# Substitutions in a minibinder against FlgN

The starting design was a 67-residue minibinder modelled with its second and third helices against a largely helical site on the FlgN protein of Desulfitobacterium.

Target sequence: MSGLAEEISATKHFLETLNTIEGEWGSWVDELNMIEQETQDLLHEIELTKFDVQRGYRLCKELRETRQRRRKLKEKMEILKTLKEFTESNKQLKISLYKALNTMQRTEEHQGQRMYTPRIRTDITLAERGGAG

Starting binder sequence: LEELFERFAEIMDADDDDDEDDEDLEDELIEIIVALGYEYEKNGGPDDPAVRALGRMARAVMKKLLS

Predicted complex (target, then binder):
């Protein structure tokens, strides 16, 4: 196996990560807003229904789950915000990385497809060039 | 069990004075109520005075989160 496949794969995964953050950020904000509305719905249920111990306990279990989902999402977004802001301040970087990745892949492809027809040593047959090491 | 009631009171007393909106303390209050509710389901019945105290605690936490 070519050792360079790892480098190309790492470059692809980084670009995929940047795309995911850009594409999903709005939906993560929307999800936080929905979780906050769910929290308000749960809290206001005590004003709209007769409150007893069993219902209070159940509502607290639902609140626990809702707040855990909110915390998990907020913590993820806090970590990824730095990368999001970096990417937004450096839009040319992503474009340049895509161009570099394409060049890396084409170079690998051309190296594997190199063909030569012998002119003197016609007894030499050139097979498809693999990534042999 | 008694440690959970003491911790609940400790959080409610300190938090009121410092205007602390610490999400971690609010989550700890919720965890205490869930833990006490689980113990009630295991060991007590609906007429137990501890069950009535749990109901008041749950209401207090919810009102605190609304404010």
């Amino acid at each position: 196996m070519s050792g360079l496949a790892e480098e190309i794969s790492a470059t692809k995964h980084f670009l995929e990560t940047l795309n995911t953050i850009e594409g999903e950020w709005g939906s993560w904000v929307d999800e936080l807003n929905m979780i906050e509305q769910e929290t308000q719905d749960l809290l206001h249920e005590i004003e709209l229904t007769k409150f007893d111990v069993q219902r209070g306990y159940r509502l607290c279990k639902e609140l626990r789950e809702t707040r855990q989902r909110r915390r998990k999402l907020k913590e993820k977004m806090e970590i990824l915000k730095t990368l999001k802001e970096f990417t937004e301040s450096n839009k040319q970087l992503k474009i340049s990385l895509y161009k570099a990745l394409n060049t890396m892949q084409r170079t690998e492809e051309h190296q594997g497809q190199r063909m030569y027809t012998p002119r003197i040593r016609t007894d030499i047959t050139l097979a498809e060039r693999g990534g042999a090491g | 069990l008694e440690e959970l009631f003491e911790r609940f009171a400790e959080i409610m007393d300190a938090d009121d004075d410092d205007d602390e909106d610490d999400e971690d303390l609010e989550d700890e209050l919720i965890e205490i109520i869930v833990a006490l509710g689980y113990e009630y389901e295991k060991n007590g019945g609906p007429d137990d005075p501890a069950v009535r105290a749990l109901g008041r605690m749950a209401r207090a936490v919810m009102k605190k989160l609304l404010s």

Helix 2 paired acidic side chains with the target's R64, R67, R70 and K74, and laid nonpolar ones around target C60. Helix 3 ran from target V53 and F51 to L43 and H44.

All structures and binding outcomes here were computed, not measured. Each mutant was made from the template, meaning the best design so far, and compared with it. Substitutions always name binder residues.

## E26K+E31R

In helix 2, E26 formed a salt bridge with target R67, and E31 with target R64. The predicted outcome of reversing both charges was a steep decline in binding. No reliable pose emerged, plausibly because the new positive charges repelled those arginines.

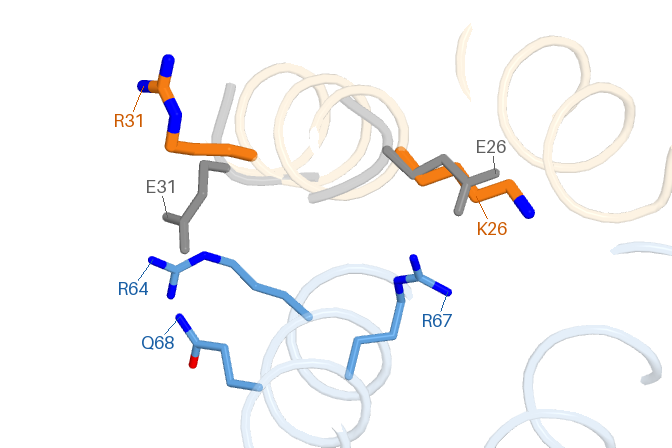
E26K and E31R near target R64, R67 and Q68, with old side chains gray, new ones orange and target residues blue. Only one of the repeated predictions is pictured each time, with dashes for its possible hydrogen bonds; the text follows the consensus of the predictions, so the two can differ.

## G55Y

G55, in helix 3, grazed target F51 and V53. For predicted binding, tyrosine here was highly detrimental. The complex could not be modelled with confidence, which suggested too little room for a ring.

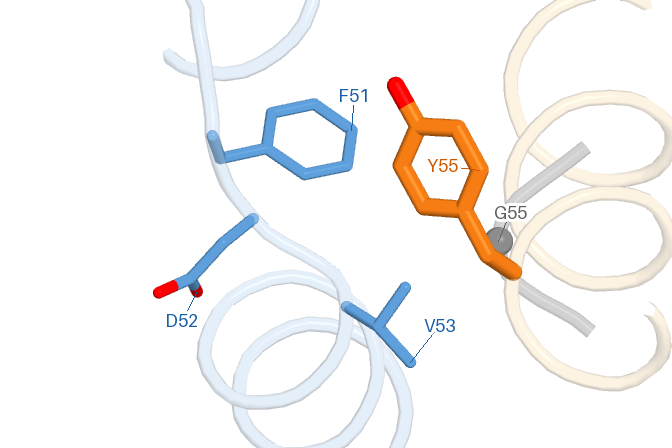
G55Y beside target F51, D52 and V53.

## R59I+M62G+L66I

Along helix 3, R59 lay against target F51, M62 against target L43, I46, L59 and C60, and L66 against target L43 and H44. Replacing all three badly hurt predicted binding and left the pose uncertain. Glycine may have destabilized the helix, although no substitution was isolated.

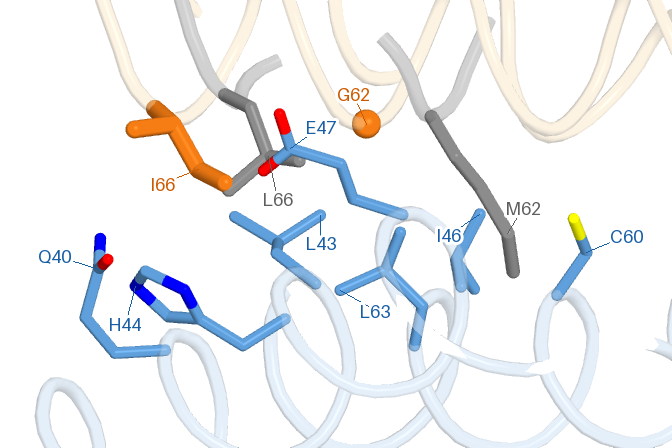
M62G and L66I near target L43, H44, I46 and C60.

## I30W+G37A+L65A

Binder I30 rested on target L63 and R64, G37 brushed target Y57, and L65 met target L43. Together, the substitutions sharply reduced modelled binding. No dependable pose remained, so crowding by tryptophan and lost leucine packing were only possible explanations.

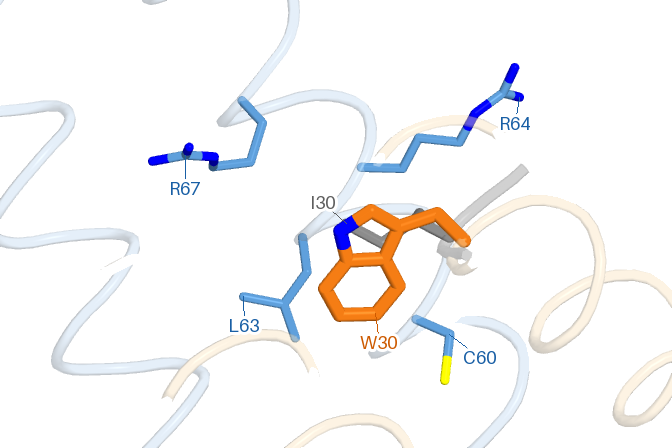
I30W among target C60, L63, R64 and R67.

## V34H+E41T

In helix 2, V34 sat against target K61 and R64, and E41 against target Y57. The pair was predicted to make a much looser binder. Its placement was unresolved, perhaps because the larger, polar histidine fitted poorly against the hydrocarbon stems of the lysine and arginine.

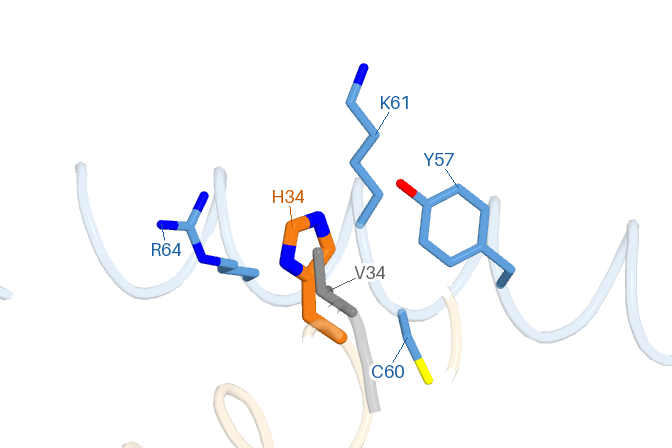
V34H near target Y57, C60, K61 and R64.

## E31F+A58L+L65E

Binder E31 paired with target R64, A58 lightly touched target F51, G56 and C60, and L65 contacted target L43. In the predictions, this mutant performed far worse than the template and found no convincing pose. Losing a salt bridge and putting charge beside a target leucine were both plausible costs, but the three effects could not be separated.

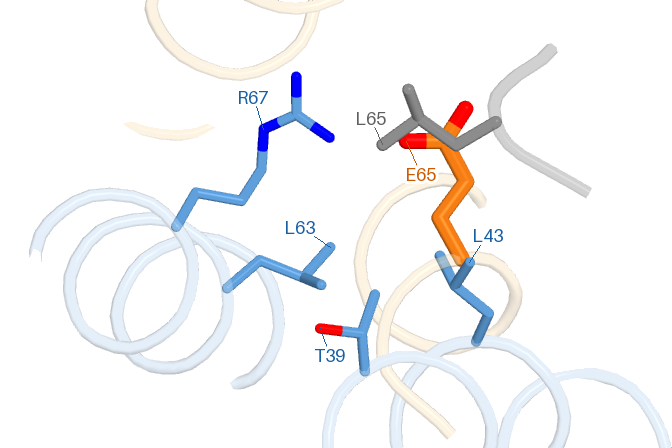
L65E, laid onto the template's pose, near target L43, L63 and R67.

## E26A+L66F

Binder E26 bridged to target R67, while L66 leaned on target L43 and H44. The computed outcome was a decline in binding, with no trustworthy pose. Alanine could not keep the salt bridge, and phenylalanine may have fitted awkwardly.

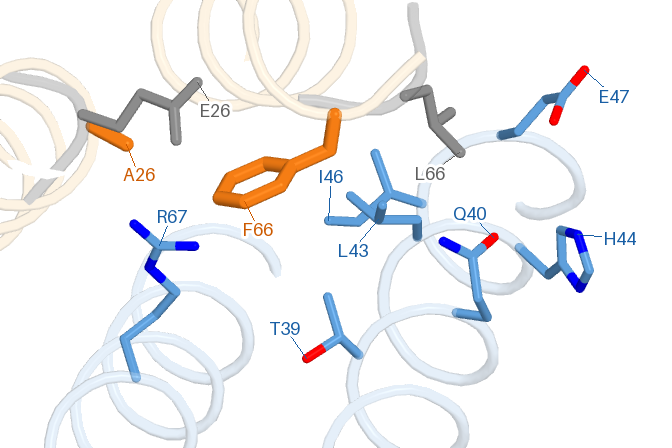
E26A and L66F with target R67, L43, H44 and E47.

## E23A+E26R+Y38F

Binder E23 formed salt bridges with target R70 and K74, E26 paired with target R67, and Y38 had a backbone hydrogen bond to target Y57. The combination was strongly detrimental to predicted binding, and the binder could not be placed reliably. Lost charge complementarity seemed the likeliest cause.

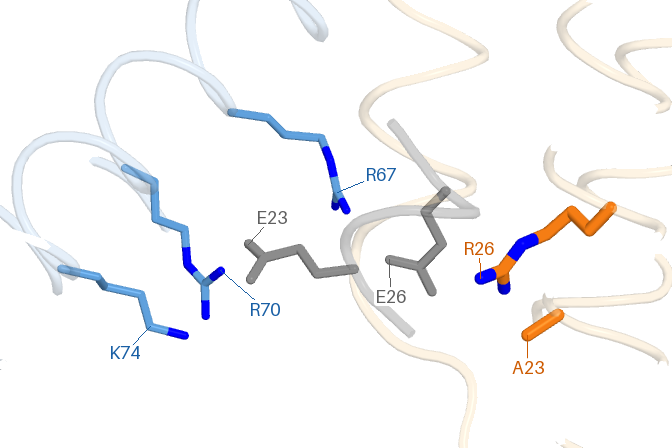
E23A and E26R, laid onto the template's pose, facing target R67, R70 and K74.

## V34P

Binder V34 nestled against target K61 and R64. Proline here severely hurt modelled binding, leaving no credible pose. Lacking the amide hydrogen that helical hydrogen bonding requires, it probably distorted helix 2.

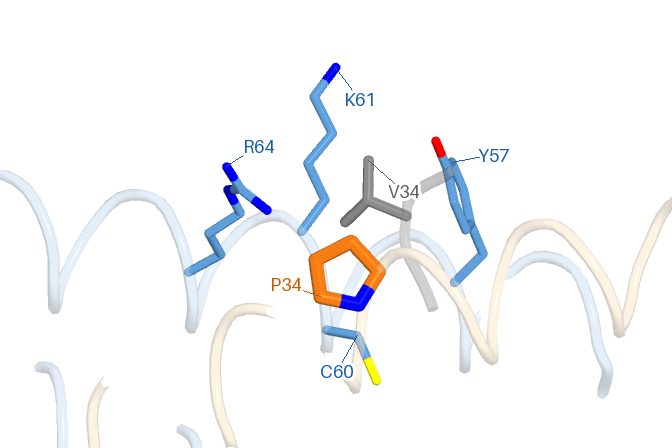
V34P beside target Y57, C60, K61 and R64.

## V51A+L54F

The template was still the starting design, whose V51 contacted target V53, while its L54, also in helix 3, had no consistent partner. The two substitutions boosted predicted binding, and this mutant became the template.

Binder F54 now lay on target V53 and G56, A51 only skimmed target V53, and I30 gained contact with target R67. The ring probably covered surface left open by the target's glycine, though neither substitution was tested alone.

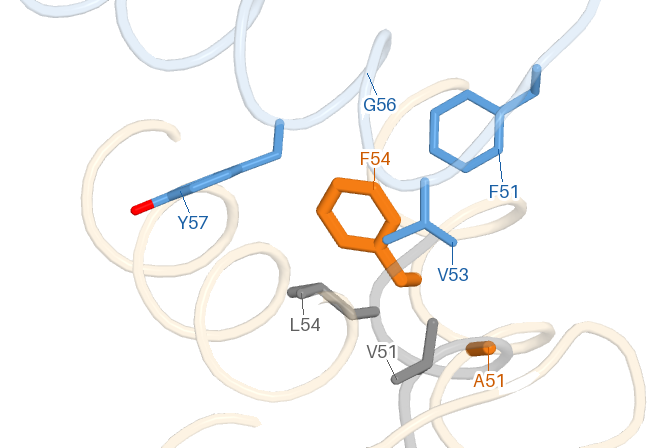
V51A and L54F near target F51, V53, G56 and Y57.

## A58L

In the new template, A58 made only glancing contact with target F51. Leucine was predicted to make a tighter binder, and it was carried forward.

L58 reached target I46, F51, G56 and C60, apparently filling a nonpolar hollow. Binder P46 also gained contact with target V53, M62 met target E47, and R59 hydrogen-bonded to the backbone of target I46. The earlier failure of E31F+A58L+L65E therefore probably reflected its other substitutions or its different template.

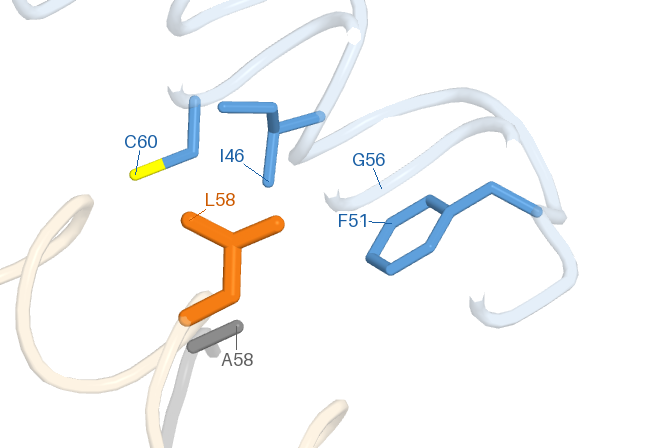
A58L among target I46, F51, G56 and C60.

## R59N+M62Y

Binder R59 rested on target F51 and hydrogen-bonded to the backbone of target I46, E47 and T49, while M62 touched target L43, I46 and E47. The mutant's predicted performance fell far below the template's.

N59 scarcely reached target F51. Y62 contacted target L43, I46 and F51 and hydrogen-bonded to the backbone of target G56 and C60, but binder Y40 and P46 lost target V53, and L65 lost target L63. The new bonds apparently could not offset losing the arginine's network and this packing.

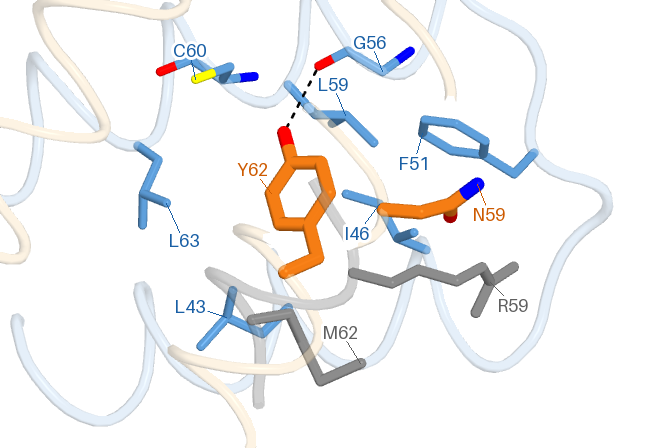
R59N and M62Y near target I46, F51, G56 and C60.

## F54L+R59I+L66Y

Binder F54 covered target V53, G56 and Y57, R59 held the target's backbone and F51, and L66 touched target L43. The predicted outcome was a large decline in binding.

L54 hardly met target V53, and I59 kept target F51 but none of the hydrogen bonds. Y66 contacted target L43 and hydrogen-bonded to target E47, while binder D27, P46 and M62 lost contacts. Giving up both the ring and the arginine probably outweighed that new bond.

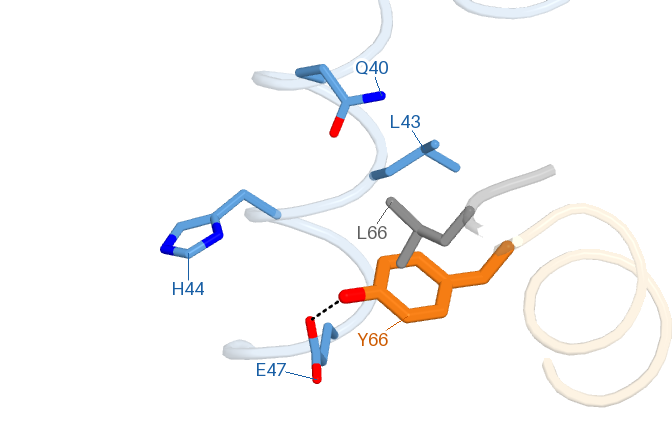
L66Y beside target Q40, L43, H44 and E47.

## V34A+P46I

Binder V34 fitted against target C60, K61 and R64, and the loop residue P46 against target V53. For modelled binding, the pair was very detrimental.

A34 only brushed target Y57, C60 and R64, whereas I46 still met target V53. Binder F54 lost target Y57, and R59 lost its bonds to target I46 and T49. Alanine may have underfilled its site, or the altered loop may have shifted helix 3.

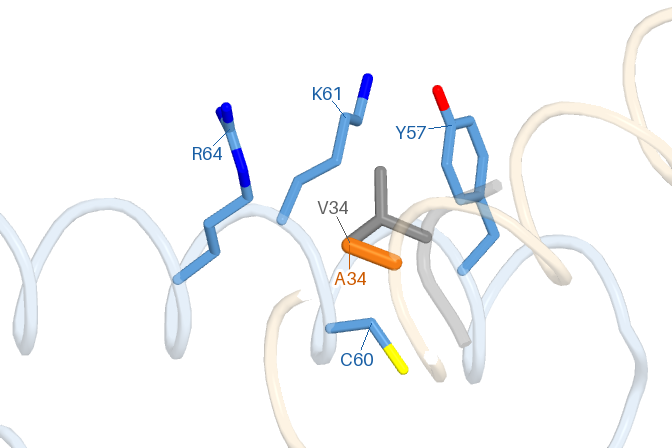
V34A facing target Y57, C60, K61 and R64.

## Y40L+L58I+M62A

Binder Y40 touched target V53, L58 occupied the hollow by target F51, and M62 lay on target L43, I46 and E47. These substitutions helped predicted binding, and the mutant became the template.

I58 kept leucine's partners, A62 retained target I46, and L40 just grazed target V53, which binder P46 no longer contacted. Binder F54 gained target C60, and L66 gained target E47. Smaller side chains may have let helix 3 settle closer, but no single substitution could be credited.

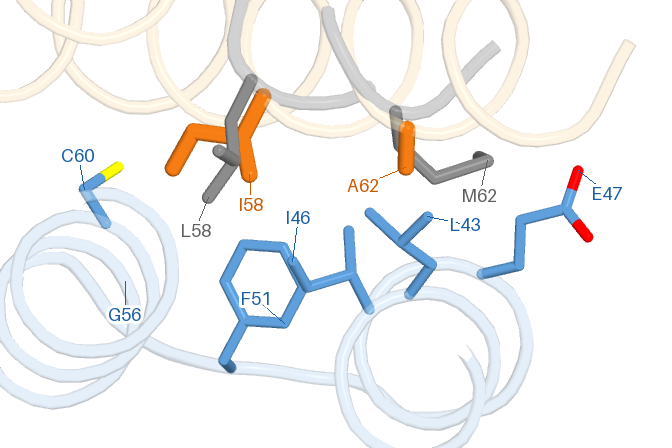
L58I and M62A near target L43, I46, F51 and C60.

## E31Q+I33E

Binder E31 formed a salt bridge with target R64, and I33 sat on target C60. The pair greatly reduced expected binding, and no well-defined pose emerged. Neutralizing the glutamate and placing charge at a nonpolar contact were both likely penalties.

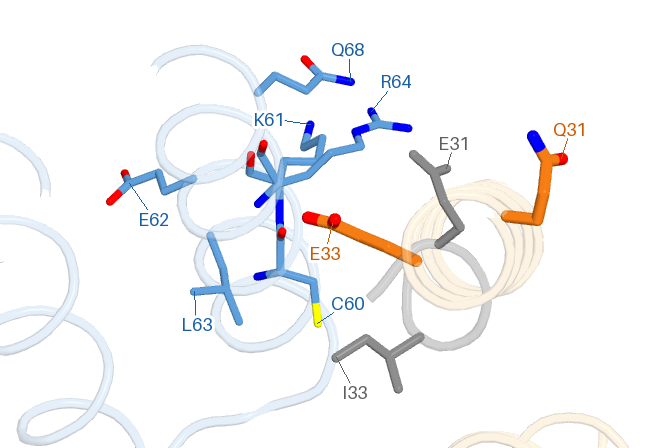
E31Q and I33E, laid onto the template's pose, near target C60, L63 and R64.

## The best design and what the target favored

The best design carried Y40L+V51A+L54F+A58I+M62A and was predicted to bind far better than the start, with a confidently modelled interface.

Final binder sequence: LEELFERFAEIMDADDDDDEDDEDLEDELIEIIVALGYELEKNGGPDDPAARAFGRMIRAVAKKLLS

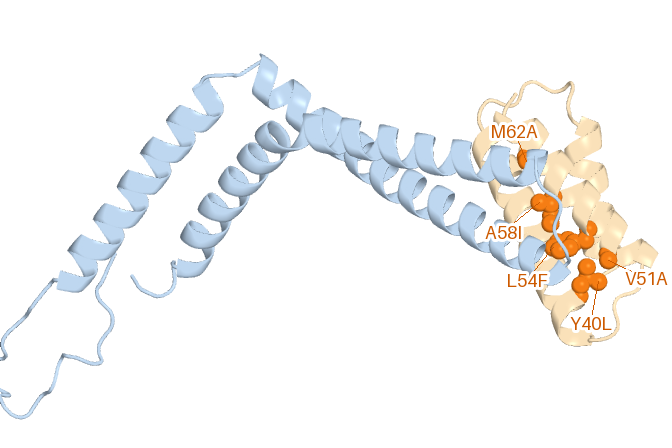
The whole final complex, with the target pale blue, the binder pale orange and side chains that differ from the start as orange spheres.

On helix 2, the predictions favored acidic residues at binder positions 23, 26 and 31, joined by D24 and D27, opposite the target's basic stretch from R64 to K74. Beside them, branched nonpolar side chains at 30, 33 and 34 covered the surface around target C60 and R64.

On helix 3, they favored an aromatic ring at 54 and leucine or isoleucine at 58, where A58L gave the only gain traced to a single substitution. They also favored glycine over tyrosine at 55, arginine at 59 to bond with the target's backbone, and leucines at 65 and 66 against target L43. Alanine sufficed at 62.

The predictions argued against removing or reversing the acidic charges, adding charge at 33 or 65, placing large rings at 30 or 62, and putting proline at 34 or glycine at 62. Most of these cautions came from combined substitutions, so they were less certain for any one position.